An antibody Fv against a BolA family protein

The target was a BolA family protein from Methylotenera: MLSAQQLETYITQNLACDYIKVLGDDGTHFEAVIVSPEFVGKTMIKQHQLVYAALGDRMRAEIHALSMRTLTPEAWLKLQGGN

The starting Fv had these heavy (HC) and light (LC) variable domains: VH: EVQLQQSGPELVQPGASVKISCKTSGYTLTGDIMHWVKQSHGKSLEWIGGILRHNGKTSYKQSFKDKATLTVDKSSSTAYMELNSLTSEDSAVYYCATNNLEYWGQGTLVTVSA VL: DILLTQSPAILSVSPGERVSFSCRASQSVGKYLHWFQQRINGSPRLLIEYAKSLKSGIPSRFSGSGSGTDFTLTINSVESEDIADYYCQQTNSEPITFGSGTKLEIK

Structure prediction before any mutation:
Amino acid sequence: MLSAQQLETYITQNLACDYIKVLGDDGTHFEAVIVSPEFVGKTMIKQHQLVYAALGDRMRAEIHALSMRTLTPEAWLKLQGGN
Amino acid sequence: EVQLQQSGPELVQPGASVKISCKTSGYTLTGDIMHWVKQSHGKSLEWIGGILRHNGKTSYKQSFKDKATLTVDKSSSTAYMELNSLTSEDSAVYYCATNNLEYWGQGTLVTVSA
Amino acid sequence: DILLTQSPAILSVSPGERVSFSCRASQSVGKYLHWFQQRINGSPRLLIEYAKSLKSGIPSRFSGSGSGTDFTLTINSVESEDIADYYCQQTNSEPITFGSGTKLEIK
């Protein structure tokens, strides 16, 4: 069974992250908050594609659902205080 | 081991400015936000603002936009907060923190004598 | 701004007792609620992220529960080192805010 911590490890090995947190109680349905400078200039769809690419084929096959909030560092900063 | 080391306590007169430093060691996420937090009278915590360490961009809580100025010096891994036009209401402990508020400095006491 | 109300302001318990800290948000914060410990003369220490995720190095006697507007931090068997102030904090809505705090005393 996949753990949330395993997913964090796989993602960070292949995607530069300023912040990451993965939550998943059942080992197959996960939620993530991922902050990466590699998301700059990319659409949400492209950002999500980068996360899936970082997971690799084996991990993608084991995940039934991954809901993710992808943020650039600047968007993450703005979310703290609104400006 | 991640450590955030802040500059020492400040005793200042009303109207003065202070600049607090926060030096990071042992932390590998160089683009991460440095947050600054105020704690008055041993009371709750109030977020002041944050700065992206890789490019110096800032975000401030509205009430602190005219009070605080955040800067970084990437070469020394040091972040700064300057507080201007100090009044007794600015007397507090000020913290720096990073990694989504996981790592905290030891705090800097600022006392503004009336 | 989201107001986080912690009650009671002071909890006084004997060593070994179970204690619970309450945090109520003025509107839903989902699971974006975090808990901090602050000992006298110390900096805040992150205990729990996202309502129930225990940080590495935090003793297993600490746990968190809740979602939406009502959240609880629990210490299953209080130890003397747990004397501290406890704060909740939300990151659902800007600006991020902290609760009013609950002081834990040991009888």

Numbering runs sequentially along each chain rather than following an antibody scheme, and residues without an HC or LC label belong to the target. All structures and outcomes here were computed, and nothing was measured in a lab.

The site combined a helix running from P73 to G81, the tail after it, and a strand surface including D18, Y19, K21, L23 and E31. In the starting model, HC I33, HC H35, HC W47 and HC L52 lay along the helix, HC K57 formed a salt bridge with E74, and LC I96 made a backbone hydrogen bond with Q80. On the strands, LC Y50 rested against Y19, K21 and L23, flanked by salt bridges from LC E49 to K21 and LC K31 to E31. Each mutant was compared with the parent sequence, meaning the best design up to that point.

1. HC L29W with HC G50D was predicted to be strongly deleterious. HC L29, in CDR-H1, had only grazed C17 and D18, and HC G50, in CDR-H2, had grazed L77. The mutant could not be docked with confidence, so it offered no new contacts to read. A bulky indole, or a carboxylate near a leucine, could have been hard to accommodate, but the swaps were not tested separately.

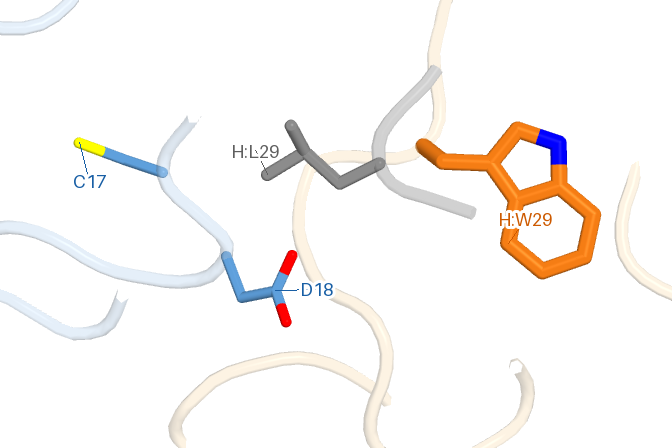
HC L29W near C17 and D18, with the mutant laid onto the parent's pose (old side chain gray, new one orange, target residues blue). These views use one predicted model apiece and draw its polar contacts as dashes; the description keeps to bonds found in a majority of the models.

2. LC P95L, in CDR-L3, was predicted to be neutral. The proline had brushed Q80 and G81, whereas the leucine packed against G81. LC Y50 picked up V33, but heavy-chain hydrogen bonds to E74, N83 and Y19 disappeared, so gains and losses may have cancelled. The parent sequence was kept.

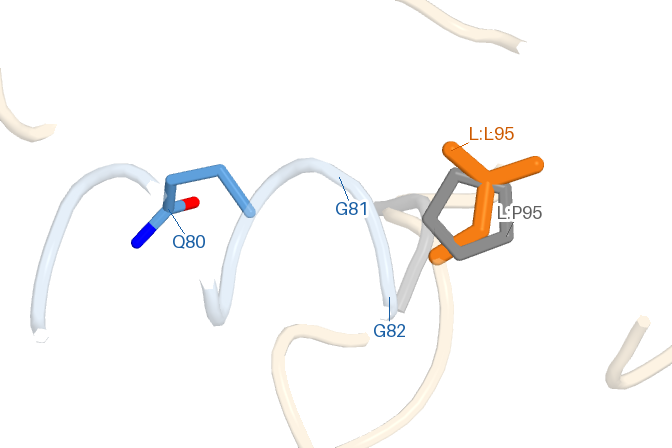
LC P95L beside Q80, G81 and G82.

3. HC D32E with HC N99R left predicted affinity essentially unchanged. HC 32, in CDR-H1, stayed acidic and only skimmed D18, while HC 99, in CDR-H3, had no consistent target contact as either asparagine or arginine. Neither longer side chain found a partner, and the swaps were dropped.

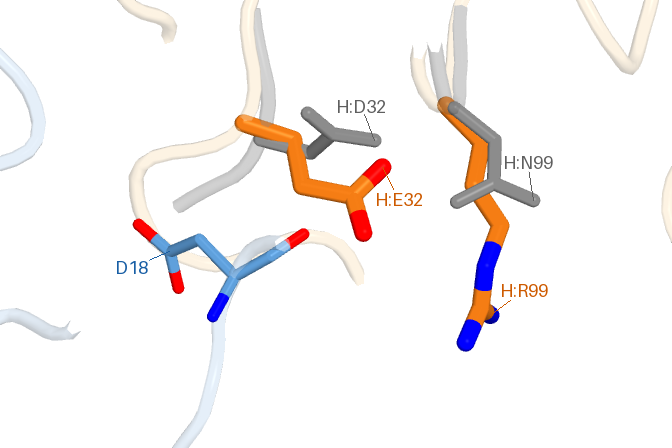
HC D32E and HC N99R, shown with D18.

4. HC I33P was disfavored by the calculation. Proline still packed on W76 and L77, as isoleucine had, but the hydrogen bonds from HC S59 and HC Y60 to N83 and from HC N100 to Y19 were lost, and others formed to W76 and G82. Proline's constrained backbone may have altered how CDR-H1 sat against the helix.

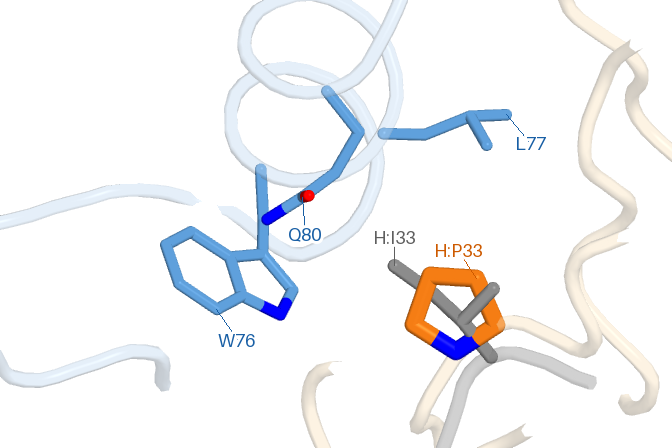
HC I33P against W76, L77 and Q80.

5. With HC S59E and LC Y50L, the modelled interface deteriorated sharply. HC S59 had packed on L77 and hydrogen-bonded to N83, while LC Y50, in CDR-L2, had covered the strand surface and hydrogen-bonded to Y19. No reliable pose emerged for the mutant. Leucine lacks tyrosine's flat ring and hydroxyl, and glutamate brings length and charge, so either swap could have been responsible.

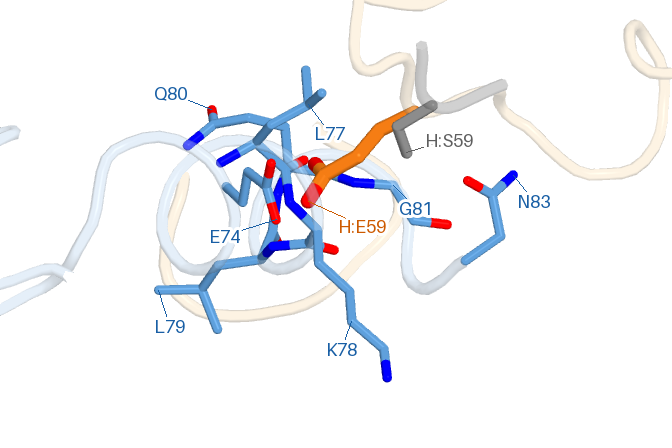
HC S59E near L77, K78 and N83, with the mutant laid onto the parent's pose.

6. HC K57G, in CDR-H2, lowered predicted affinity. The lysine had packed against E74 and paired with its charge. Without that side chain the Fv took a different pose, in which the glycine merely brushed I45. A side chain reaching E74 may therefore have helped hold the original orientation.

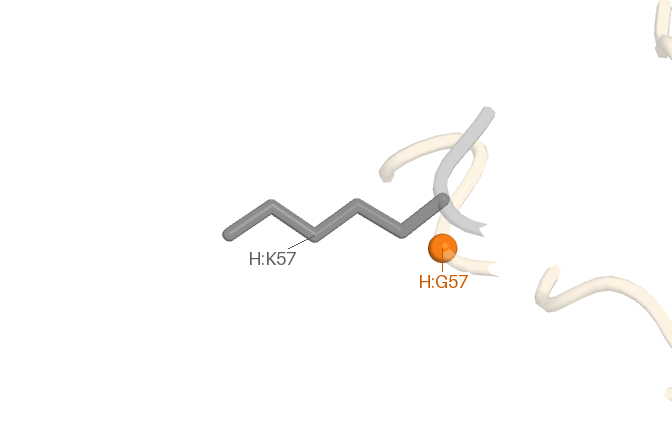
HC K57G, with the old binder laid onto the new pose and no target residue near enough to draw.

7. LC E94A, in CDR-L3, was predicted to be beneficial. The glutamate had packed on G81 and G82 and hydrogen-bonded to the G82 backbone, whereas alanine kept just the G81 packing. HC D32 gained contact with D18, but hydrogen bonds to E74 and K21 went, so the contacts did not readily explain the gain. Possibly a small, uncharged group cost less to place against these glycines than a carboxylate. This mutant became the parent sequence.

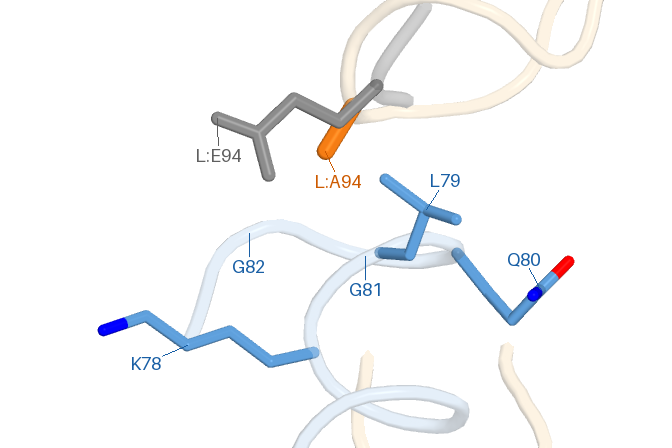
LC E94A beside Q80, G81 and G82.

8. The calculation was indifferent to HC D32Q with LC I96T. In the new parent sequence, HC D32 packed on D18 and Y19 and hydrogen-bonded to W76; glutamine instead bonded to the D18 backbone. In CDR-L3, LC T96 lost the isoleucine's packing on Q80 but kept the backbone hydrogen bond, which needs no particular side chain. Neither swap was retained.

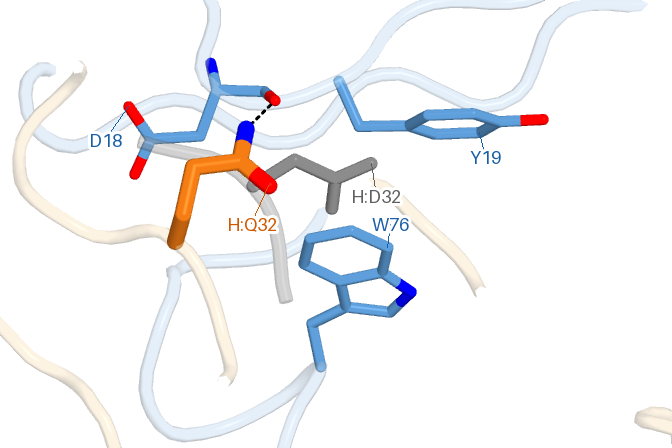
HC D32Q near D18, Y19 and W76.

9. HC D32N alone was predicted to be neutral. The amide hydrogen-bonded to D18 and packed against it, but the aspartate's contacts with Y19 and W76 were gone. An amide should suit an acidic neighbor, yet here the exchange seemed an even one, and the parent sequence stood.

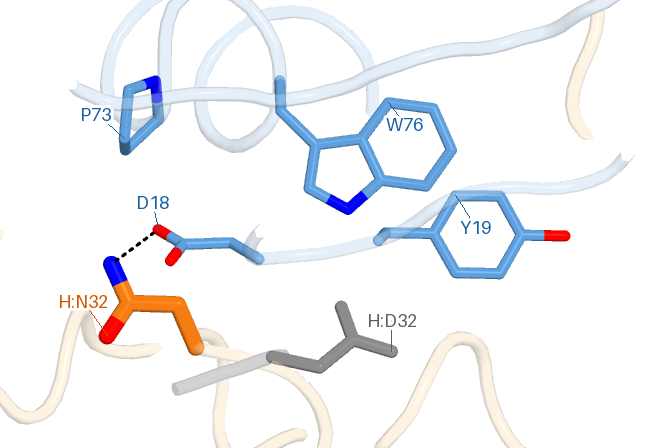
HC D32N among D18, Y19, P73 and W76.

10. With HC I33L, the modelled interface improved. Leucine packed on W76, L77 and Q80, just as isoleucine had in the parent sequence. Across the site, LC E49 gained a hydrogen bond to Y19, LC S53 regained one to K21, and LC Y50 reached V33. Similar contacts had appeared in neutral mutants, so a better fit of leucine's shape to the helix may have mattered more. The swap was carried forward.

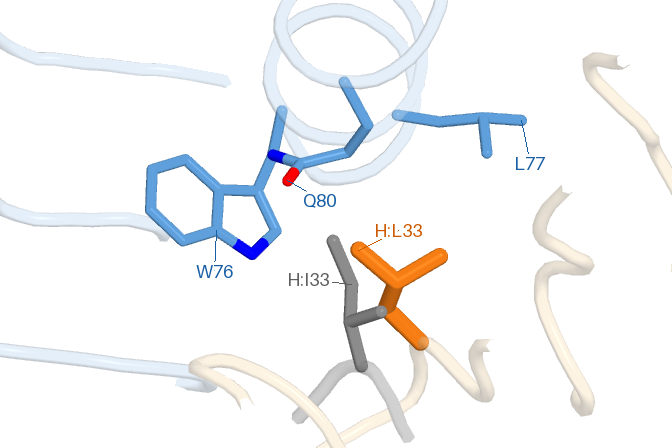
HC I33L against W76, L77 and Q80.

11. HC K57N made no appreciable difference to predicted affinity. Asparagine still packed on E74 and replaced the salt bridge with a hydrogen bond. Set beside the glycine result, this suggested that a polar contact with E74 was enough, with or without a positive charge. The lysine stayed.

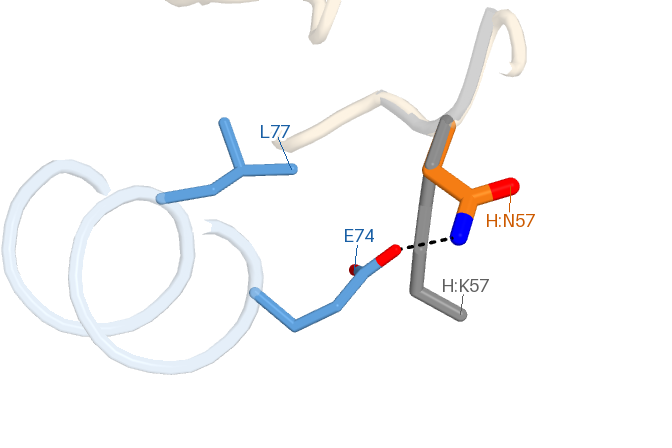
HC K57N near E74 and L77.

12. HC L29S with HC D32N was favored by the calculation. HC 29 had no lasting target contact before or after. HC D32 had by now been sitting close to the like charge of D18, and asparagine replaced that with a hydrogen bond and packing. Relief of repulsion was a plausible reason, but HC D32N had been neutral in an earlier background, so the serine or the intervening HC I33L may have contributed. Both swaps entered the parent sequence.

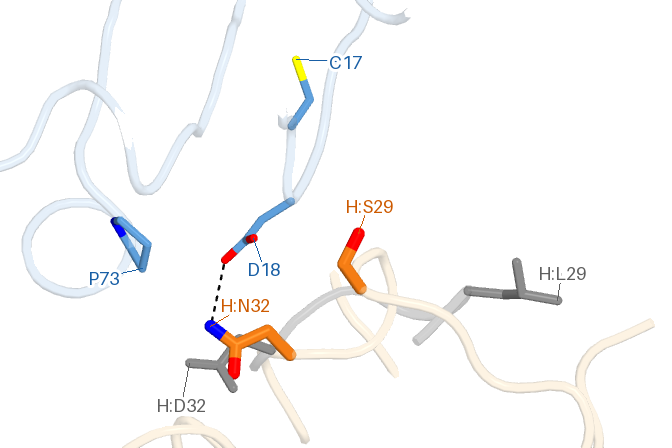
HC D32N and HC L29S, shown with C17, D18 and P73.

13. For HC L52I with HC S59Q, both in CDR-H2, predicted affinity was much lower. Isoleucine kept the leucine's contacts with P73, E74 and L77. Glutamine still touched L77 and reached K78, but bonded to the G82 backbone instead of N83, and HC Y60 lost N83 as well. Both mutants with a longer side chain at HC 59 had fared badly, hinting at limited room, although each carried another swap.

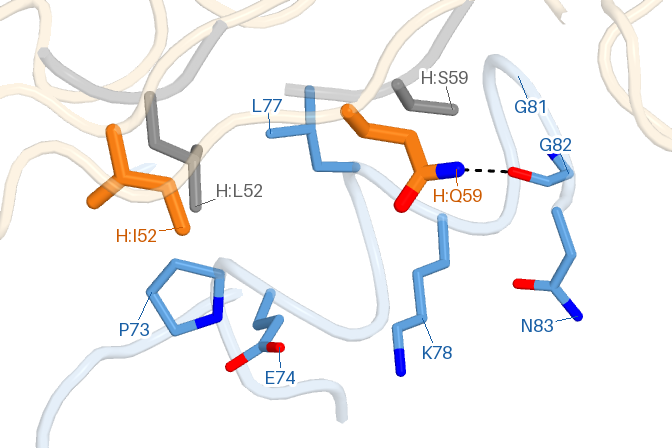
HC S59Q and HC L52I, shown with P73, E74, L77, K78, G82 and N83.

14. HC N32F with HC L33S was predicted to be deleterious. Phenylalanine gave up the hydrogen bond to D18 but packed widely, on D18, Y19, V35, P73 and W76. Serine scarcely reached W76, where leucine had packed on both W76 and Q80, and HC H35 shifted from Q80 to W76. The added aromatic contact apparently did not make up for what was lost, though the swaps could not be judged individually.

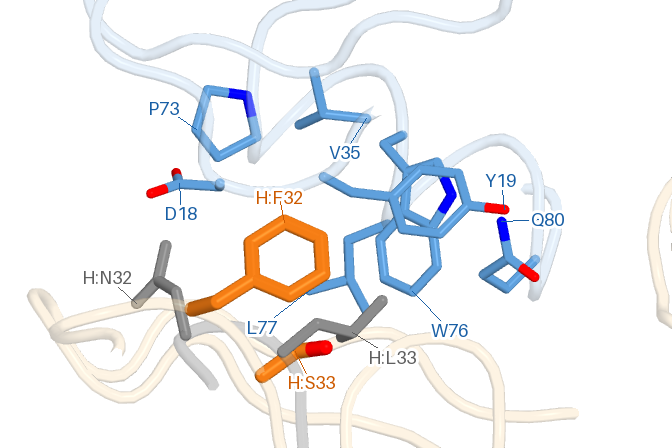
HC N32F and HC L33S, shown with D18, Y19, V35, P73, W76 and Q80.

15. HC L52R with HC H54F, both in CDR-H2, was strongly disfavored by the calculation. Arginine formed a salt bridge with D18 and still touched P73, but left the leucine's contacts with E74 and L77. HC H54 had skimmed P73, and phenylalanine found no stable partner. HC L33 also lost W76, and HC K57 lost L77, suggesting that a new ion pair was poor compensation for a looser hold on the helix.

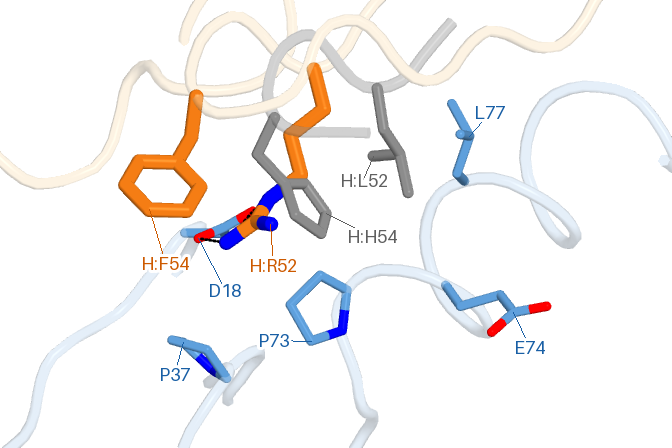
HC L52R and HC H54F, shown with D18, P73, E74 and L77.

The best design was mutant 12, carrying HC L29S, HC D32N, HC I33L and LC E94A. Its interface was modelled with confidence, and its predicted affinity was far higher than that of the starting Fv.

Its sequences were: VH: EVQLQQSGPELVQPGASVKISCKTSGYTSTGNLMHWVKQSHGKSLEWIGGILRHNGKTSYKQSFKDKATLTVDKSSSTAYMELNSLTSEDSAVYYCATNNLEYWGQGTLVTVSA VL: DILLTQSPAILSVSPGERVSFSCRASQSVGKYLHWFQQRINGSPRLLIEYAKSLKSGIPSRFSGSGSGTDFTLTINSVESEDIADYYCQQTNSAPITFGSGTKLEIK

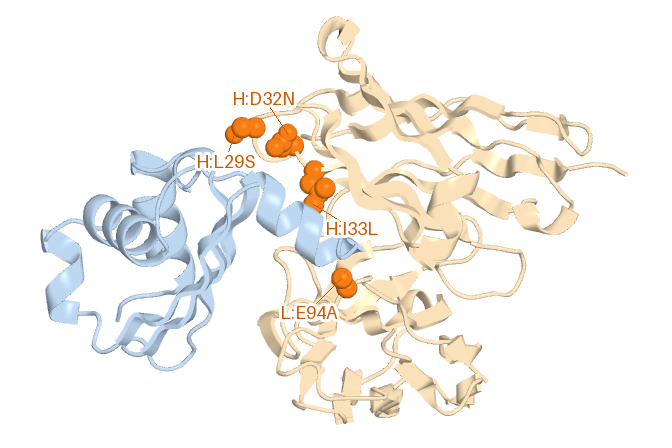
The whole final complex, with the target pale blue, the binder pale orange and the side chains that differ from the start as orange spheres.

Overall, the predictions favored nonpolar packing along the helix, with polar partners around it. The clearest preferences, from single swaps, were leucine at HC 33 against W76 and Q80, alanine rather than glutamate at LC 94 beside G81, and a polar side chain at HC 57, lysine or asparagine, reaching E74. Evidence from paired swaps was weaker, but pointed to asparagine at HC 32 facing D18, leucine at HC 52 over P73 and L77, a small serine at HC 59 bonding to N83, and tyrosine at LC 50 on the strands. The final model also kept HC H35, HC W47 and LC I96 around Q80, and the salt bridges to K21 and E31.

The calculation argued against proline at HC 33 and glycine at HC 57. Less certainly, it argued against serine at HC 33, longer side chains at HC 59, and trading packing on the helix for a new charge pair.